Scientist: The target is an anti-sigma-factor antagonist from Thioalkalivibrio sulfidiphilus, and the binder is a nanobody, both numbered sequentially along the chain.

Target: MSQDAGFESEGDTLRLHGGLDLATVAGLWSSSQRLFESTQPPARVDVSAVDRVDSAGVALLVQWVGMARARGVALRVEGMSPAMGDLIALADLEPLLPVVDDQTARQRENP

Starting nanobody: QVQLVESGGGLVQPGRSLRLSCAASGYTFYLLFIAWYRQAPGKQRELVASILRKTLAEYADSVKGRFTISRDNGKNTVYLQMNSLKPEDTAVYYCNVLFSDYWGQGTQVTVSS

Structure prediction before any mutation:
């Protein structure tokens, strides 16, 4: 039986599932360090399959964004739940972890 | 590496206040999420309060309305203001940063007549 909390790598995308909270972030952090320390860290994190989130989980996302940025990669977080977006807004983290979707991309010319 | 120094504990009478400090050195990124815990004799360590970045605070039900967690602007120091202290608040108080197994040394708070 696989762990319900975890992630899978697919190309440049890290797909999370299960809980993203105080109970799980230490394991997720430990497991993900190699990916974010590599020469090609993930460019995307998909959180659409995350079913529980708290402020510790949001802190992990910010940590990953910072690690990617240190390597010149603008990590995008996709599939955010309303609860996750609320935590980000309440913590004033939009500058560090922008809540974006396809709407922002559609306002620009070809990338 | 992050080093944590708790301070501000002491012996006080019920109804009084104390202010605990958690001074950390190291990466400010590790200080994004900081929490206070406490452990009374014979009990498990329990979460008391947490702060994400500057302002997003969460509290255990037993301390809501009496305790306030806060952070200095731009400093690596987090505070726990403890008002209306009760004997059941007696414990060793620890602060912890996210993504580390390291615990601070703790500071003793004793509330008794």
């Amino acid at each position: 039986m696989s762990q319900d909390a975890g992630f899978e790598s697919e190309g440049d995308t890290l797909r999370l599932h299960g809980g993203l909270d105080l109970a799980t972030v230490a394991g997720l952090w430990s497991s993900s360090q190699r990916l974010f320390e590599s020469t090609q860290p993930p460019a995307r994190v998909d959180v659409s399959a995350v079913d529980r989130v708290d402020s510790a989980g949001v802190a992990l996302l910010v940590q990953w964004v910072g690690m990617a940025r240190a390597r010149g990669v603008a990590l995008r977080v996709e599939g955010m739940s309303p609860a996750m977006g609320d935590l980000i807004a309440l913590a004033d983290l939009e500058p560090l972890l922008p809540v974006v979707d396809d709407q922002t991309a559609r306002q620009r010319e070809n990338p | 590496q992050v080093q944590l120094v708790e301070s501000g504990g002491g012996l006080v009478q019920p109804g009084r206040s104390l202010r605990l400090s958690c001074a950390a050195s190291g990466y400010t990124f590790y200080l994004l999420f900081i929490a206070w815990y406490r452990q009374a004799p014979g009990k498990q360590r329990e979460l008391v309060a947490s702060i994400l970045r500057k302002t997003l605070a969460e509290y255990a039900d037993s301390v809501k309305g009496r305790f306030t967690i806060s952070r200095d602007n731009g400093k690596n120091t987090v505070y726990l203001q403890m008002n209306s202290l009760k004997p059941e608040d007696t414990a060793v108080y620890y602060c912890n940063v996210l993504f580390s197994d390291y615990w601070g040394q703790g500071t003793q708070v004793t509330v008794s007549s």

How does it sit?

Colleague: All the structures and outcomes here are computed predictions, and real binding may differ. The nanobody covers a largely helical surface. In CDR1, its F29, L32 and F33 lie along the target's helix from S55 to Q63. In CDR2, L52, R53 and L56 meet the target's stretch from L90 to L93, while E58 hydrogen-bonds to target S55. In CDR3, L98 and F99 cover a mostly nonpolar patch around the target's V25, W29 and L60.

Scientist: Take R53I+E58H+F99Y first. R53 hydrogen-bonds to the backbone of target D92, E58 bonds to S55, and F99 rests against the target's W29, A59, L60 and Q63.

Colleague: The modelled interface deteriorates sharply, and no reliable pose emerges. Isoleucine cannot supply arginine's side-chain hydrogen bond, and tyrosine brings a hydroxyl to a greasy patch. Either could matter, as could losing the glutamate.

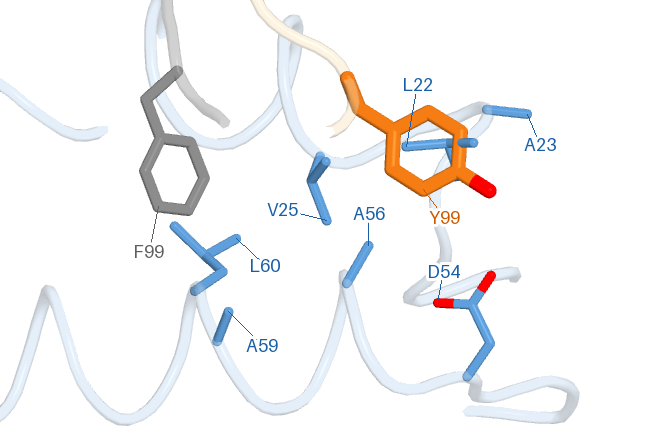
F99Y laid onto the earlier pose near target V25, A59 and L60, with the old side chain gray, the new one orange and target residues blue. Each close-up shows one of several predicted models, with close polar atoms joined by dashes; only those that persist from model to model count as bonds in the text.

Scientist: What about F29Q+F33Q+E58I? F29 touches the target's V62 and Q63, F33 its L22, S55 and A56, and E58 its S55.

Colleague: The modelled interface deteriorates. Q29 makes no lasting contact, Q33 lies against target A56 and A59, and I58 meets L22 and D54. Those contacts probably fail to make up for the lost aromatic rings and the hydrogen bond to S55.

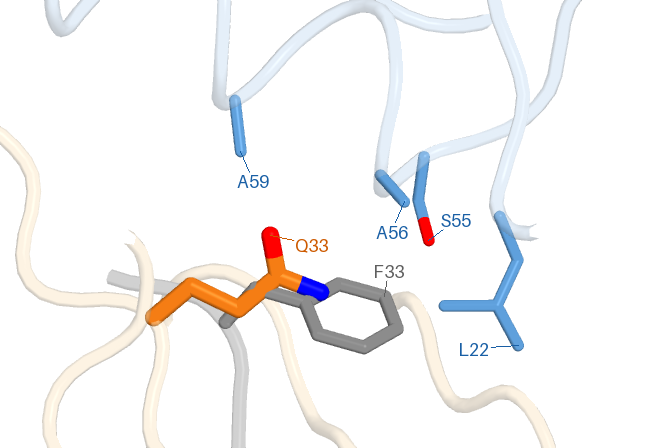
F33Q beside target L22, S55, A56 and A59.

Scientist: L52Y+T55I+E58Y is all in CDR2. L52 nestles among the target's S55, V58, A91 and L93, T55 grazes its L90, and E58 bonds to its S55.

Colleague: There is a large deterioration in the modelled interface, with no dependable placement of the nanobody. Tyrosine may be too bulky for the leucine's niche, though the other mutations could contribute.

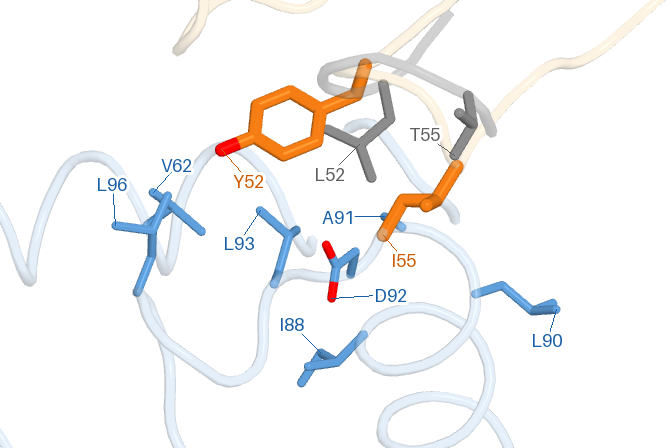
L52Y and T55I laid onto the earlier pose near target L90, A91 and L93.

Scientist: And L32V+L52H+E58L? L32 leans on the target's A59 and V62, alongside those same L52 and E58 contacts.

Colleague: The modelled interface deteriorates as the pose shifts. H52 hydrogen-bonds to the backbone of target A91, L58 lies along L22 and D54 to A56, and the binder's D101 bonds to target Q33. But V32 and F29 lose their hold on the target, so the CDR1 losses may outweigh those gains.

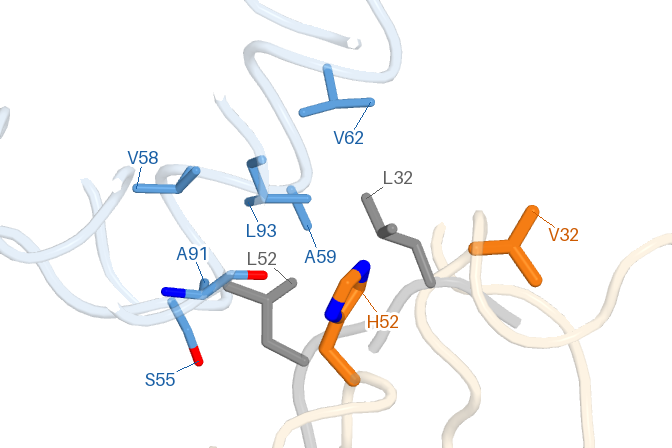
L52H and L32V near target A59, V62, A91 and L93.

Scientist: How does L32Y+R53V+L56I fare? L32 touches target A59 and V62, R53 meets D92 and L93, and L56 covers L90 and A91.

Colleague: Here the modelled interface deteriorates, leaving the pose uncertain. Valine cannot replace arginine's bond to the D92 backbone, and tyrosine might crowd the helix, but the effects cannot be separated.

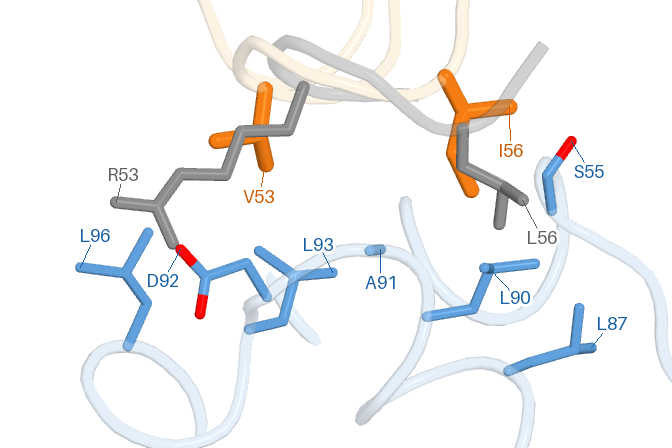
R53V and L56I near target L90, A91, D92 and L93.

Scientist: Consider F33V+L52F+L98R. F33 sits by target L22, S55 and A56, L52 by V58, A91 and L93, and L98 by V25 and A56.

Colleague: The modelled interface deteriorates severely, without a credible pose. Shrinking one nonpolar side chain while enlarging another plausibly spoils the fit, and arginine adds a long, charged group beside them.

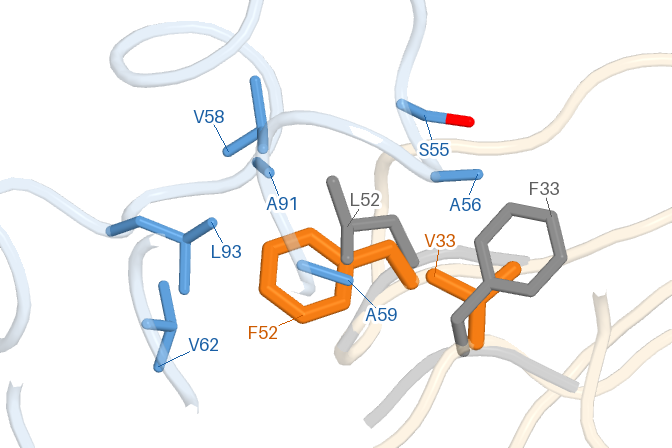
L52F and F33V laid onto the earlier pose near target S55, A56, V58 and L93.

Scientist: What happens with F33H+T55I+F99Q? F33 and F99 flank the target helix carrying A56 and L60, and T55 just brushes target L90.

Colleague: The modelled interface deteriorates, and the docking is unresolved. Histidine and glutamine are both more polar than phenylalanine, so they likely cover this nonpolar surface less well.

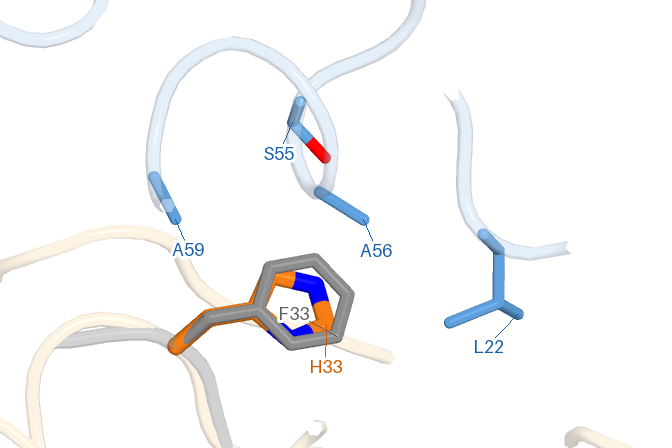
F33H laid onto the earlier pose beside target L22, S55, A56 and A59.

Scientist: Next is F29Y+F33L+L52Y. The old residues touch the target at V62 and Q63, around A56, and around V58 and L93, respectively.

Colleague: This variant's modelled interface deteriorates, in a shifted pose. Y29 has no stable partner, L33 meets target A56 and A59, and Y52 meets A59 and L93. The binder's L32 leaves the helix and R53 loses its bond to D92, which suggests that the new shapes displace neighbouring contacts.

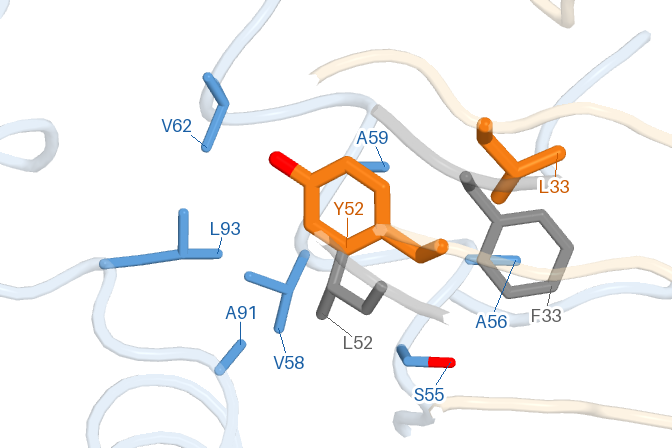
L52Y and F33L near target A56, A59 and L93.

Scientist: What of L56T+L98S+F99Q? L56 covers target L90 and A91, while L98 and F99 cover the patch around V25, W29 and L60.

Colleague: Deterioration of the modelled interface follows, with no trustworthy pose. Every mutation exchanges a hydrophobic side chain for a polar one, probably giving up too much nonpolar contact at once.

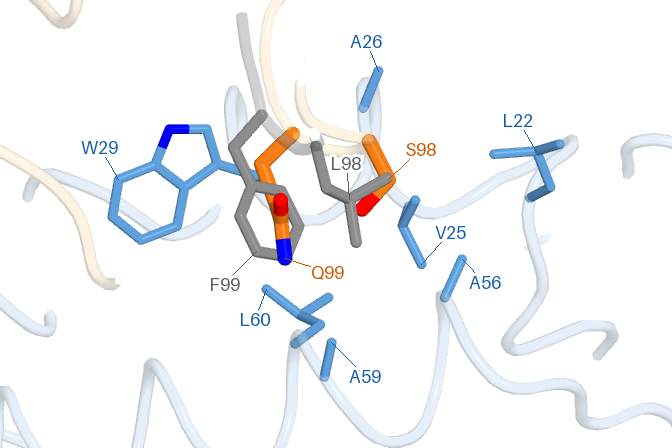
F99Q and L98S near target V25, W29, A59 and L60.

Scientist: And F29N+L56E+F99Y? F29 lies on target V62 and Q63, L56 on L90 and A91, and F99 between W29 and L60.

Colleague: The modelled interface deteriorates and the nanobody moves. N29 has no lasting contact, and E56 still touches target L90 and A91. Y99 keeps W29 and Q63 but loses A59 and L60. Its hydroxyl may keep the ring from settling in, while glutamate is probably a poor partner for nonpolar residues.

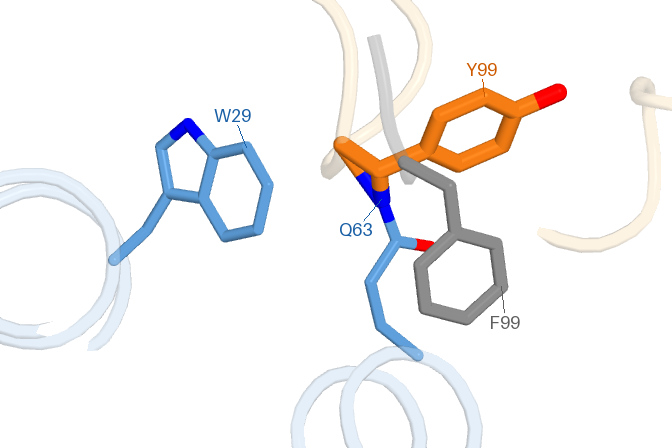
F99Y beside target W29 and Q63, with the old binder laid onto the new pose.

Scientist: Now R53K+L56I+Y59F. R53 bonds to the backbone of target D92, L56 covers L90 and A91, and Y59 in CDR2 has no regular contact.

Colleague: The modelled interface improves, making this the best design so far. K53 hydrogen-bonds to the backbone of target A91, I56 keeps L90 and A91, and F59 grazes L22. The pose shifts, so that the binder's F33 reaches target V62 and E58 lies against L22 and D54, while F29 comes away. Keeping a hydrogen-bond donor and a nonpolar side chain may allow a better seating, though no single mutation can take the credit.

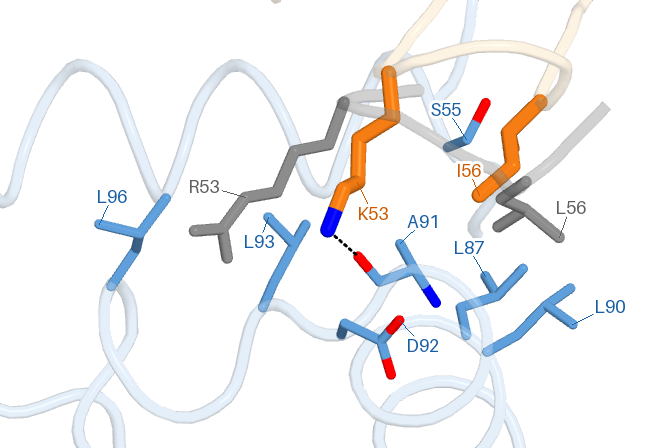
R53K and L56I near target L90, A91, D92 and L93.

Scientist: From that design, what does L32Y+E58N+F59V do? L32 now skims target L96, F59 skims L22, and E58 bonds to both the side chain and backbone of S55.

Colleague: The modelled interface deteriorates greatly, and no convincing pose remains. Asparagine removes a negative charge near target D54, but may be too short to keep the S55 bonds. Tyrosine at binder position 32 could also be too large.

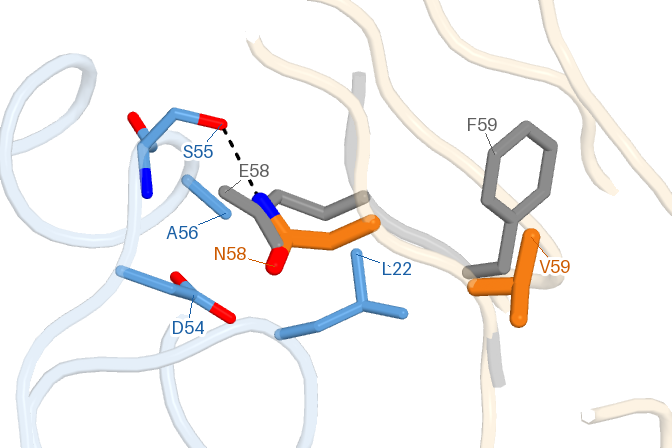
E58N and F59V near target L22, D54 and S55.

Scientist: How about F33S+I56K+F99L? F33 touches target A59 and V62, I56 touches L90 and A91, and F99 spans V25, W29, A59, L60 and Q63.

Colleague: Against the best design so far, the modelled interface deteriorates. S33 and K56 hardly reach the target. L99 stays on the helix, bonding to target Q63 through its backbone, but gives up V25 and W29. A new salt bridge from binder K54 to target D92 apparently cannot offset the lost nonpolar packing.

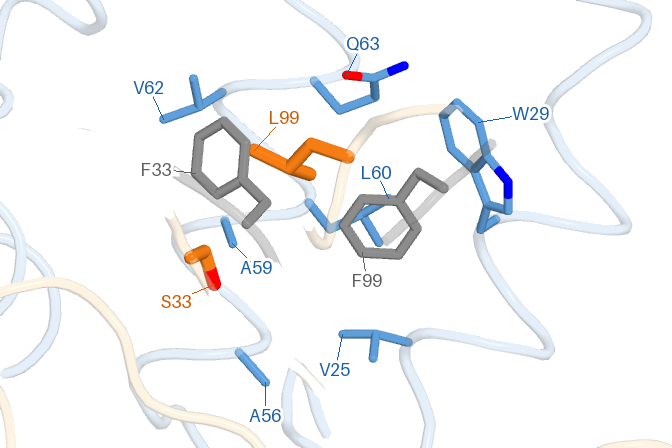
F99L and F33S near target V25, W29, A59 and Q63.

Scientist: Then A57T+F59Y+L98D. In this pose, A57 and L98 have no consistent contact, and F59 only brushes target L22.

Colleague: The modelled interface improves, and these mutations carry forward. T57 makes no steady contact, the restored Y59 still brushes L22, and the backbone of D98 hydrogen-bonds to target Q63. The binder's F33 trades target V62 for A56, and L52 and I56 gain S55. That bond does not use the aspartate's side chain, so the benefit may come indirectly, through how the loops settle.

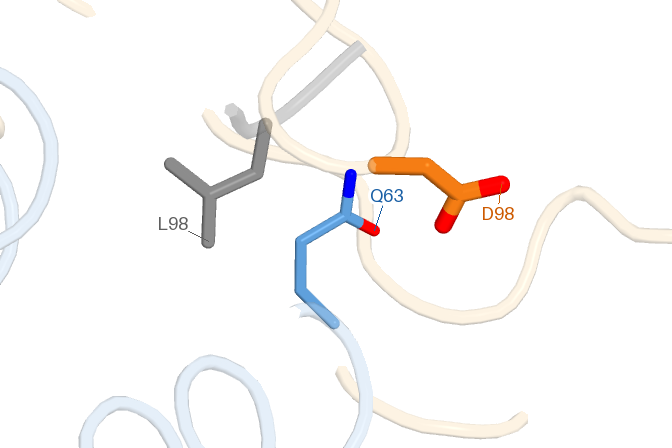
L98D beside target Q63.

Scientist: Building on that, what about L31P+L32I+T55D? L31 and T55 have no stable contact, and L32 lightly touches target L93 and L96.

Colleague: The modelled interface improves markedly, so this becomes the best design so far. I32 rests against target L96, while P31 and D55 make no lasting contact. The binder's L52 gains target A59 and L93, and K54 gains A91. Proline and branched isoleucine might steady CDR1, but the contacts alone do not explain so large a gain.

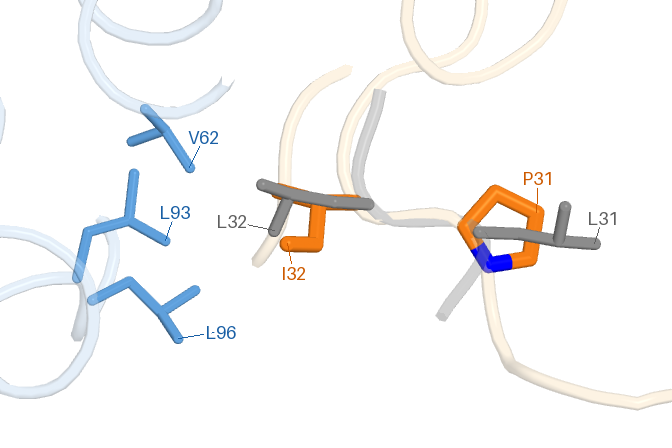
L32I and L31P near target V62, L93 and L96.

Scientist: What does L52Y+K54Y+F99M do to that design? L52 sits among target S55, A59, A91 and L93, K54 forms a salt bridge with D92, and F99 fills the patch by W29.

Colleague: A steep deterioration of the modelled interface results, with no reliable pose. Y54 cannot form the salt bridge, Y52 may crowd its niche, and flexible methionine probably replaces a flat ring poorly.

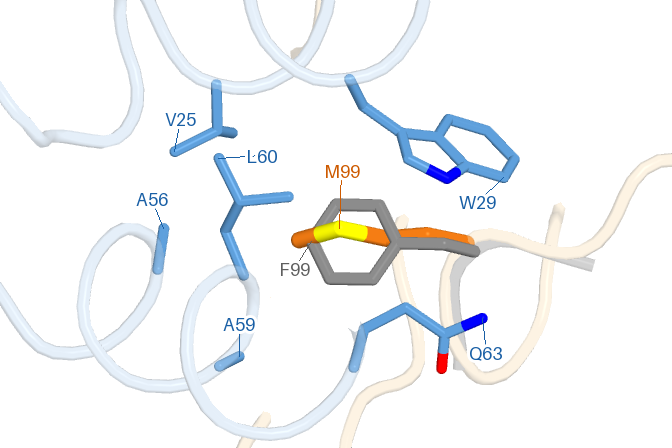
F99M near target V25, W29, A59, L60 and Q63.

Scientist: And S50R+E58P+D101S? S50 in CDR2 grazes target L22 and A56, E58 bonds to S55, and D101 in CDR3 bonds to Q33, close to E37.

Colleague: The modelled interface deteriorates heavily, and the pose is indeterminate. Removing acids near target D54 and E37 might ease repulsion, but it also puts their hydrogen bonds at risk. Proline could distort the backbone, and arginine may not fit where serine sat.

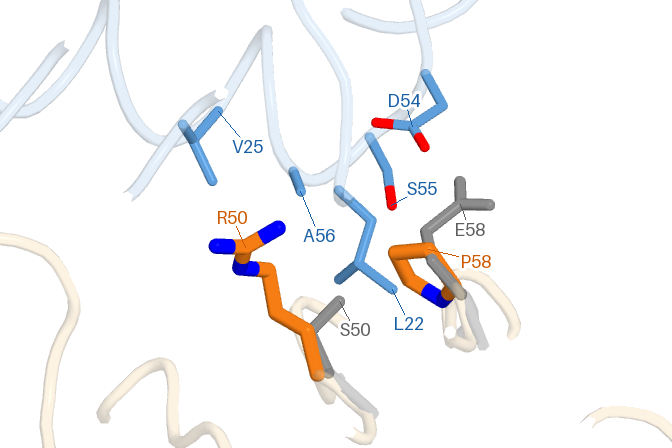
E58P and S50R laid onto the earlier pose near target L22, D54, S55 and A56.

Scientist: Which design is best overall, then?

Colleague: The one carrying L31P+L32I+R53K+T55D+L56I+A57T+L98D. Its modelled interface is greatly improved over the start and is predicted with confidence.

Final nanobody: QVQLVESGGGLVQPGRSLRLSCAASGYTFYPIFIAWYRQAPGKQRELVASILKKDITEYADSVKGRFTISRDNGKNTVYLQMNSLKPEDTAVYYCNVDFSDYWGQGTQVTVSS

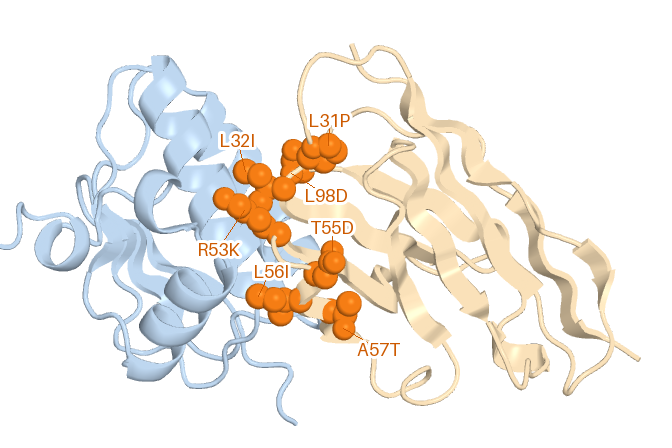
The whole final complex, with the target pale blue, the binder pale orange and side chains that differ from the start as orange spheres.

Scientist: So what does this target want from a binder?

Colleague: The predictions favor close nonpolar packing with hydrogen bonds around it. Binder F99 covers the target's V25, W29, A59, L60 and Q63, and F33 covers A56 and A59, so both positions seem to suit phenylalanine. Aliphatic side chains suit binder I32, L52 and I56, against the target's L96, L93, A91 and L90, and framework L47 meets target L22.

Among polar contacts, the predictions favor binder K53 bonding to the backbone of target D92, and K54 pairing with its charge. E58 bonds to target S55 and D101 to Q33, despite acidic neighbours.

They disfavor variants with rings at binder position 52, tyrosine at 32, smaller or more polar residues at 33 and 99, or any tested replacement of E58. Since the mutations always come in groups, each of these preferences remains an inference.